# Fitting a minibinder to bacterial cytidine deaminase

This site on a bacterial cytidine deaminase poses a problem of mixed chemistry. A helix carrying both greasy and charged side chains lies beside a short strand, and a binder must cover the nonpolar surface without leaving polar groups stranded. Our 63-residue minibinder meets it mainly with its second and third helices.

Target sequence: MLINDKVLLQMANDARKNAYCPYSKFPVGAALLCSDGAVFTGVNVENAVNGLSICAERTAIFKAISEGHHDFVKLAVSCASDACRPCGACRQVIFEHAPEIEILMGNPDGSFVRTTIRDLLPEAFERPG

Starting binder: QSKNELIRLIERLIAEAERKGLAKVTYLRGLLRIVRRKRDAGEPVPREIVEAVMDLRREVEAA

Predicted starting complex, target first:
């Protein structure tokens, strides 16, 4: 049985409390669901050098890959904004590893907006058929 | 109280899932963190979290 969407979002929200974001002061949490039921969480980990900062979504994806998981079903993202959206760089990384993934964009009240990575990145780089 | 009982149940399920090599051990660990945080904050555990624990209990025990 796969995780309930509200539970997955709550895991992203709980993880968010561990964010390292002294520069933006904007904590983001992510929870990545794999097809075998494994869940990997991530948070933004910032650096004084902006190009070295890593977003919550990438943290979760890279952790899962390093543990041998490659089949991603759903990604929940939690932050203080309505419909918490991955940034553009994160969208391209998400598309690379899971072009069909569903994304739950969390609202502060615990509800969410459901979308897909294709909807968020309609002109993503793809290799022709 | 009931949050502490839930925490002890999740801890037992994690140990069993680890012995059985189940991928859902990561899911159980996430639920444990949420329940511990709710306990420490004096807040109720959302019903869907309790339901997820009970669903996972059935899966872990049946595995």
């Amino acid at each position: 049985m796969l995780i309930n969407d509200k539970v997955l979002l709550q895991m992203a929200n709980d993880a968010r409390k561990n964010a390292y974001c002294p520069y933006s002061k904007f904590p983001v949490g992510a929870a990545l669901l794999c097809s075998d039921g494994a869940v990997f969480t991530g948070v933004n980990v910032e650096n004084a050098v902006n190009g070295l900062s890593i977003c919550a979504e990438r943290t979760a994806i890279f952790k899962a890959i390093s543990e041998g998981h490659h089949d991603f079903v759903k990604l929940a993202v939690s932050c203080a904004s309505d419909a918490c959206r991955p940034c553009g760089a994160c969208r391209q990384v998400i598309f690379e590893h899971a072009p069909e993934i569903e994304i739950l964009m969390g609202n502060p009240d615990g509800s969410f907006v459901r979308t897909t990575i294709r909807d968020l990145l309609p002109e993503a780089f793809e290799r022709p058929g | 109280q009931s949050k502490n009982e839930l925490i002890r149940l999740i801890e037992r399920l994690i140990a069993e899932a680890e012995r059985k090599g189940l991928a859902k051990v990561t899911y159980l660990r996430g639920l444990l963190r949420i329940v511990r945080r709710k306990r420490d904050a004096g807040e109720p555990v959302p019903r869907e979290i309790v339901e997820a624990v009970m669903d996972l209990r059935r899966e872990v025990e049946a595995a």

Nothing here is measured in a laboratory, and both structures and outcomes are computed. Each mutant is made from the working design, the best so far, and its edits are carried forward only if it ranks higher.

## The two contact helices

With Glu48Arg and Ile49Tyr, the binder's predicted hold on the target loosens sharply. Both original residues, in the third helix, rest against target Val7 and Gln10, and Glu48 hydrogen-bonds to the glutamine. The mutant has no reliable pose. Reversed charge or added bulk could be responsible, but the pair cannot be separated.

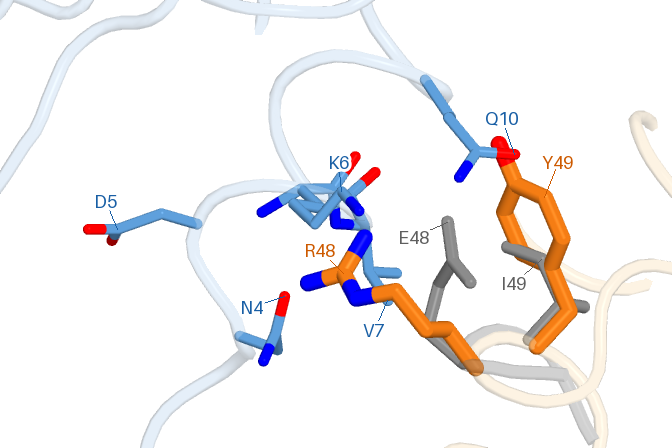
Glu48Arg and Ile49Tyr overlaid on the earlier pose near target Lys6, Val7 and Gln10, with old side chains gray, new ones orange and target residues blue. Here and below, any dashes link polar atoms that lie close in one sampled model; the text counts only contacts that most of the models share.

The model suggests that Arg33Ala with Arg37Leu, both in the second helix, leaves affinity far lower than before. Binder Arg33 only grazes the target, whereas Arg37 lies against target Asp14 and Lys17 and forms a salt bridge with the aspartate. No dependable pose emerges, but leucine cannot make that bridge, so its loss is a plausible cause.

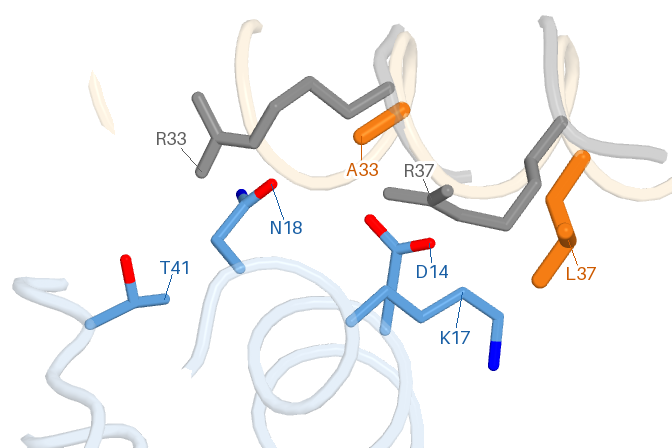
Arg33Ala and Arg37Leu beside target Asp14, Lys17 and Thr41.

What the Tyr27Ala, Ala41Gly mutant does to predicted binding is improve it. In the second helix, the tyrosine touches target Ile3, Val7, Met11 and Val39, while alanine reaches only Ile3 and Val39. Binder position 41 makes no steady contact either way. A smaller side chain may let the helix seat more comfortably, though neither edit is tested alone. Both enter the working design.

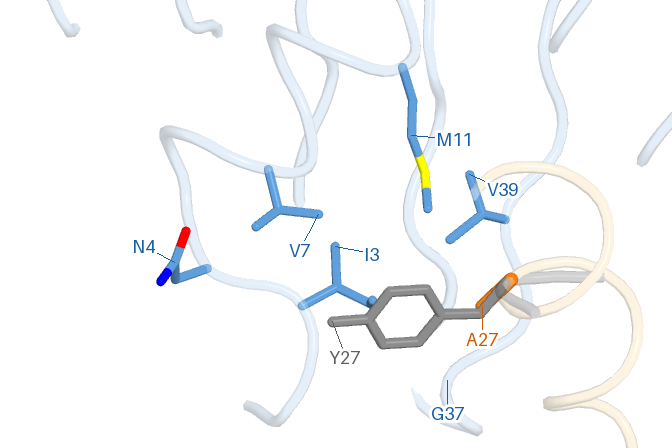
Tyr27Ala among target Ile3, Val7, Met11 and Val39.

With Gly30Asn and Arg37Met, the modelled grip becomes much weaker. Binder Gly30, midway along the second helix, only brushes target Met11, and methionine has no charge with which to replace the arginine's bridge to target Asp14. The model cannot place this mutant with confidence, and either edit may contribute.

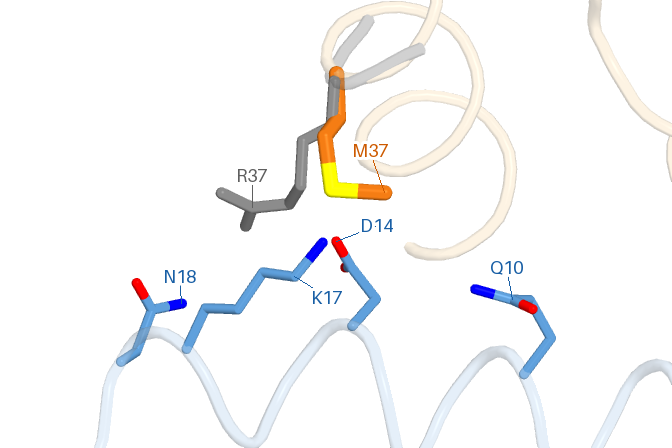
Arg37Met near target Asp14 and Lys17.

## The edge beside the target's strand

The model suggests that Glu18Gln with Lys24Gln leaves affinity about where it was. Binder position 18, in the first helix, stays clear of the interface. Lys24, early in the second helix, hydrogen-bonds to the backbone of target Asp36 and touches target Gly37. Glutamine gives up both, perhaps offset by new packing of binder Ala23 and Thr26 against target Ala38 and Val39, respectively.

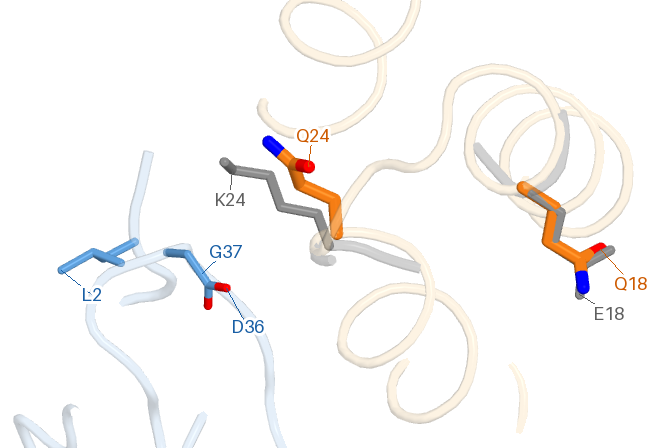
Lys24Gln and Glu18Gln, with target Leu2, Asp36 and Gly37.

The Ala23Asn, Lys24Met mutant does essentially nothing to predicted binding. Binder Ala23 rests on target Asp36, and asparagine adds a hydrogen bond there and a contact with target His69. Methionine loses the lysine's backbone bond and merely skims the surface. Gain and loss may cancel, or neither may matter much.

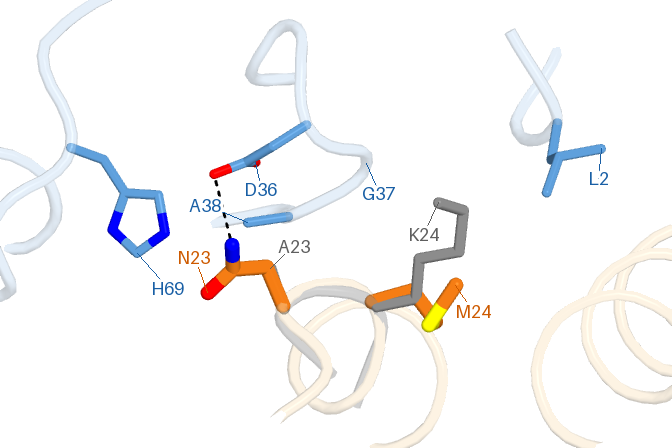
Ala23Asn and Lys24Met beside target Asp36, Gly37 and His69.

## Along the target's helix

With Arg37His, the computed hold is essentially unchanged. Histidine replaces the salt bridge to target Asp14 with a hydrogen bond and still packs against that residue. It also removes a positive charge from beside target Lys17, which may compensate. A salt bridge is apparently not obligatory, though the working design keeps arginine.

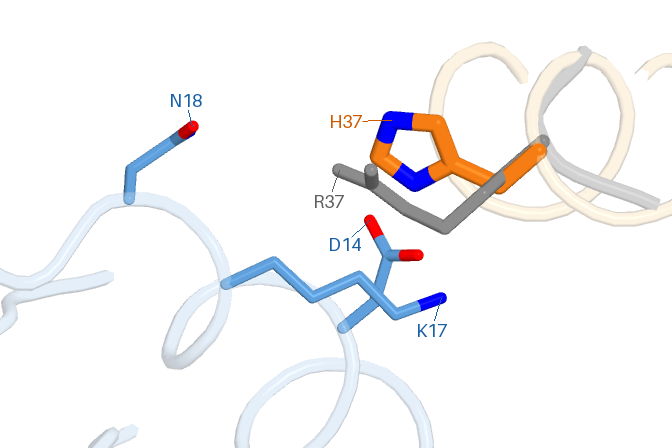
Arg37His facing target Asp14 and Lys17.

The model suggests that Arg37Lys with Glu48Gln leaves affinity much lower. Lysine preserves the bridge to target Asp14 and also bonds to its backbone. Binder Glu48 touches target Lys6, Val7 and Gln10 and hydrogen-bonds to the last, but glutamine retains only the Val7 contact. Suspicion therefore falls on position 48, although the lysine is not cleared.

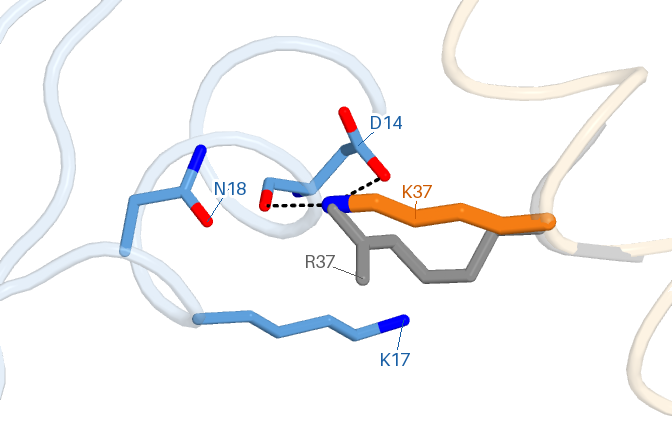
Arg37Lys beside target Asp14, Lys17 and Asn18.

## Across the helix and strand

What Gly30Glu does to predicted binding, relative to the working design, is improve it. Where glycine scarcely reaches target Met11, glutamate packs against Met11 and Thr41 and hydrogen-bonds to the threonine. Its methylene groups suit a greasy neighbor and its carboxylate a polar one, which probably explains the gain. The edit is kept.

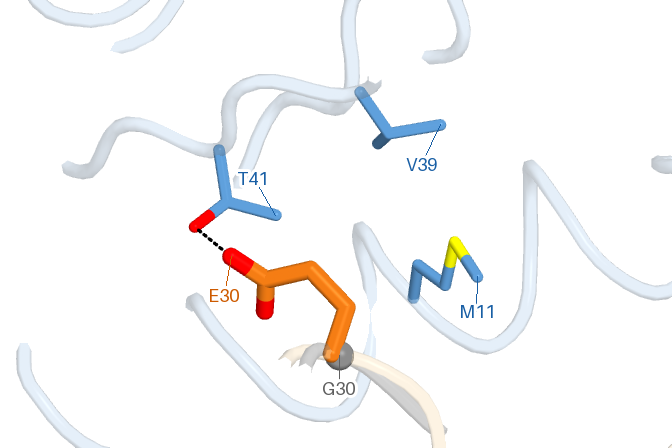
Gly30Glu with target Met11, Val39 and Thr41.

With Lys24Gln and Thr26Tyr, the modelled hold tightens. Binder Lys24, by now resting on target Leu2 and Gly37, gives way to a glutamine with no steady contact. Thr26 hydrogen-bonds to the backbone of target Val39 and touches Phe40. Tyrosine trades that bond for one to target Glu67 and spreads across Ala38, Phe40 and His69. The ring is the likelier source of the gain, since Lys24Gln brings none in its earlier pairing. Both edits join the working design.

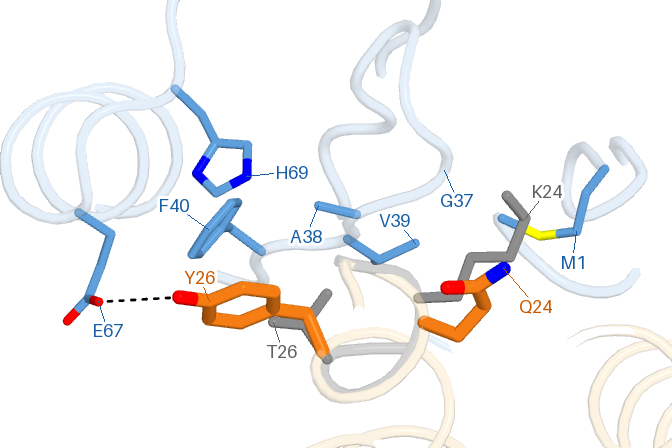
Thr26Tyr and Lys24Gln near target Ala38, Phe40, Glu67 and His69.

The model suggests that Arg33Lys leaves affinity much as it was. Both side chains are positive, and both only graze target Asp14 and Thr41. Binder Ala27 loses its contact with target Val39 at no evident cost. Arginine stays.

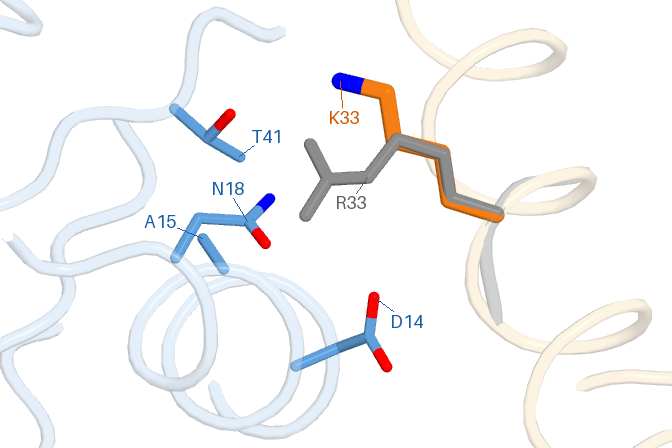
Arg33Lys near target Asp14, Asn18 and Thr41.

The Ala23Leu, Leu31Val mutant reduces predicted binding greatly. Binder position 23 still rests on target Asp36, but the shorter valine at 31 hardly reaches target Met11, which leucine packs against. Binder Tyr26 and Ala27 also lose target His69 and Val39, respectively, while Pro46 gains Gln10. Poorer coverage of the methionine is a reasonable explanation, though the edits are not separated.

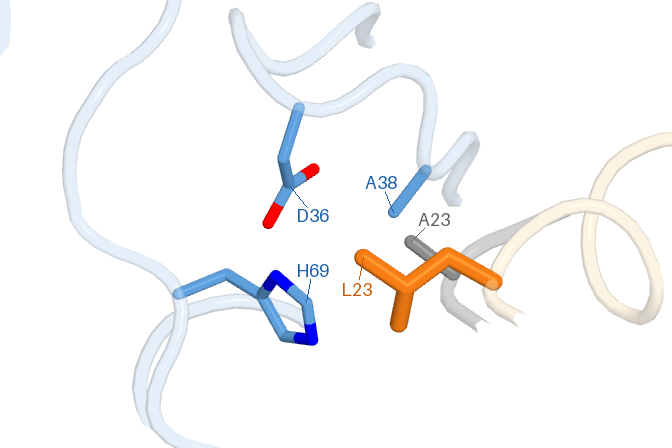
Ala23Leu beside target Asp36, Ala38 and His69.

## The length of the second helix

With Arg37Gln, the predicted hold loosens. Glutamine barely reaches target Asp14 and Lys17, the salt bridge disappears, and binder Ala27 slips off target Val39. Comparison with histidine suggests that polarity alone is insufficient and that the side chain must actually engage the aspartate. The edit is dropped.

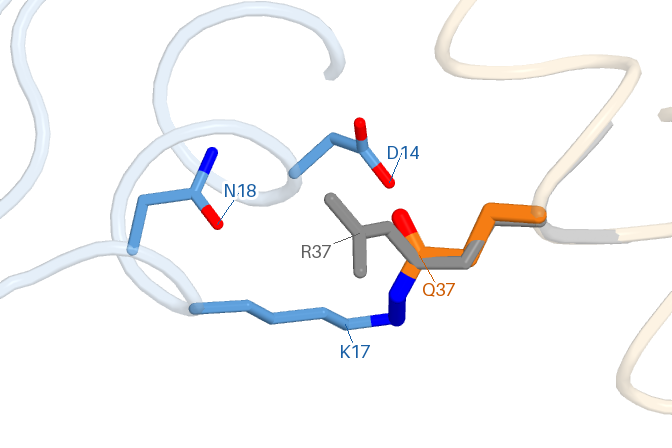
Arg37Gln facing target Asp14 and Lys17.

The model suggests that Arg33Tyr with Arg37Pro leaves affinity far lower. Tyrosine improves on a glancing contact, packing on target Asp14 and hydrogen-bonding to Asn18, and binder Glu30 gains target Val39. Proline, however, loses the salt bridge and all steady contact, and it lacks the backbone NH that a helix uses. These costs probably outweigh any benefit from the ring.

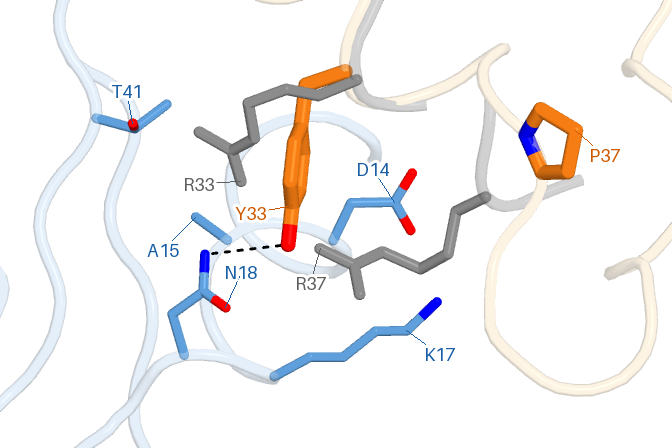
Arg33Tyr and Arg37Pro with target Asp14, Lys17 and Asn18.

What Glu30Arg does to computed binding is reduce it severely. The glutamate packs on target Met11 and hydrogen-bonds to Thr41, while the arginine mutant has no trustworthy pose. Arginine is longer, oppositely charged and a hydrogen-bond donor, so it may fit neither the space nor its chemistry.

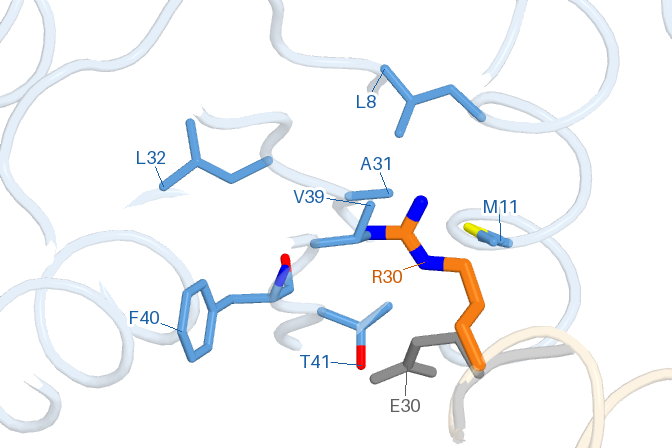
Glu30Arg overlaid on the earlier pose near target Met11, Val39 and Thr41.

With Ala23Pro and Arg37Leu, the modelled grip slackens markedly. Proline keeps the alanine's contact with target Asp36, but leucine only skims target Asp14 and Lys17. The lost salt bridge is again a likely cause, although proline may also disturb the helix.

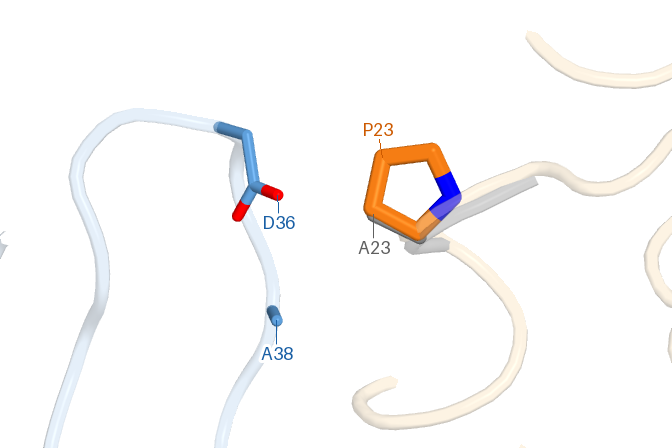
Ala23Pro beside target Asp36 and Ala38.

## What the target wants

The best design carries Lys24Gln, Thr26Tyr, Tyr27Ala, Gly30Glu and Ala41Gly. It ranks far above the start, with a confidently predicted interface.

Final binder: QSKNELIRLIERLIAEAERKGLAQVYALRELLRIVRRKRDGGEPVPREIVEAVMDLRREVEAA

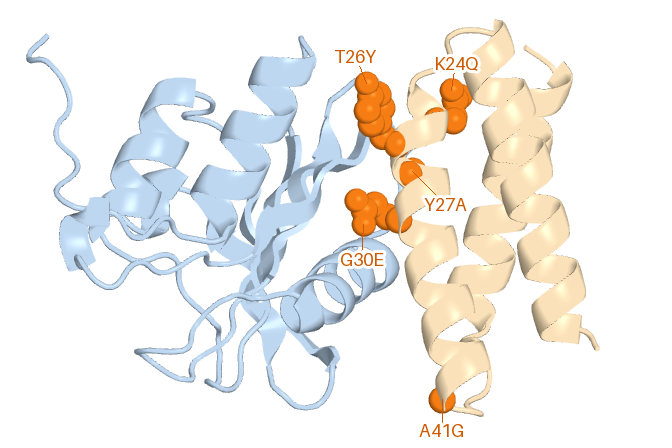
The final complex, with the target pale blue, the binder pale orange and side chains that differ from the start as orange spheres.

Along the target's strand, the predictions favor glutamate at binder position 30, spanning target Met11 and Thr41. They also favor, on the evidence of paired edits, tyrosine at 26, covering target Phe40 and bonding to Glu67, and a small residue at 27.

Along the target's helix, the favored design keeps nonpolar binder Leu31 and Ile34 on target Met11, and Ile49 and Ala52 on target Val7. Binder position 37 appears to need a side chain that bonds to target Asp14, as arginine and histidine do. Binder Glu48 ends with a salt bridge to target Lys6 and a hydrogen bond to Gln10, and both mutants that replace it fare badly. Binder positions 24 and 33 seem more forgiving.

The predictions disfavor arginine at binder position 30 and glutamine at 37. With less certainty, because these edits come in pairs, they also argue against nonpolar residues or proline at 37, a shorter side chain at 31, and loss of the carboxylate at 48.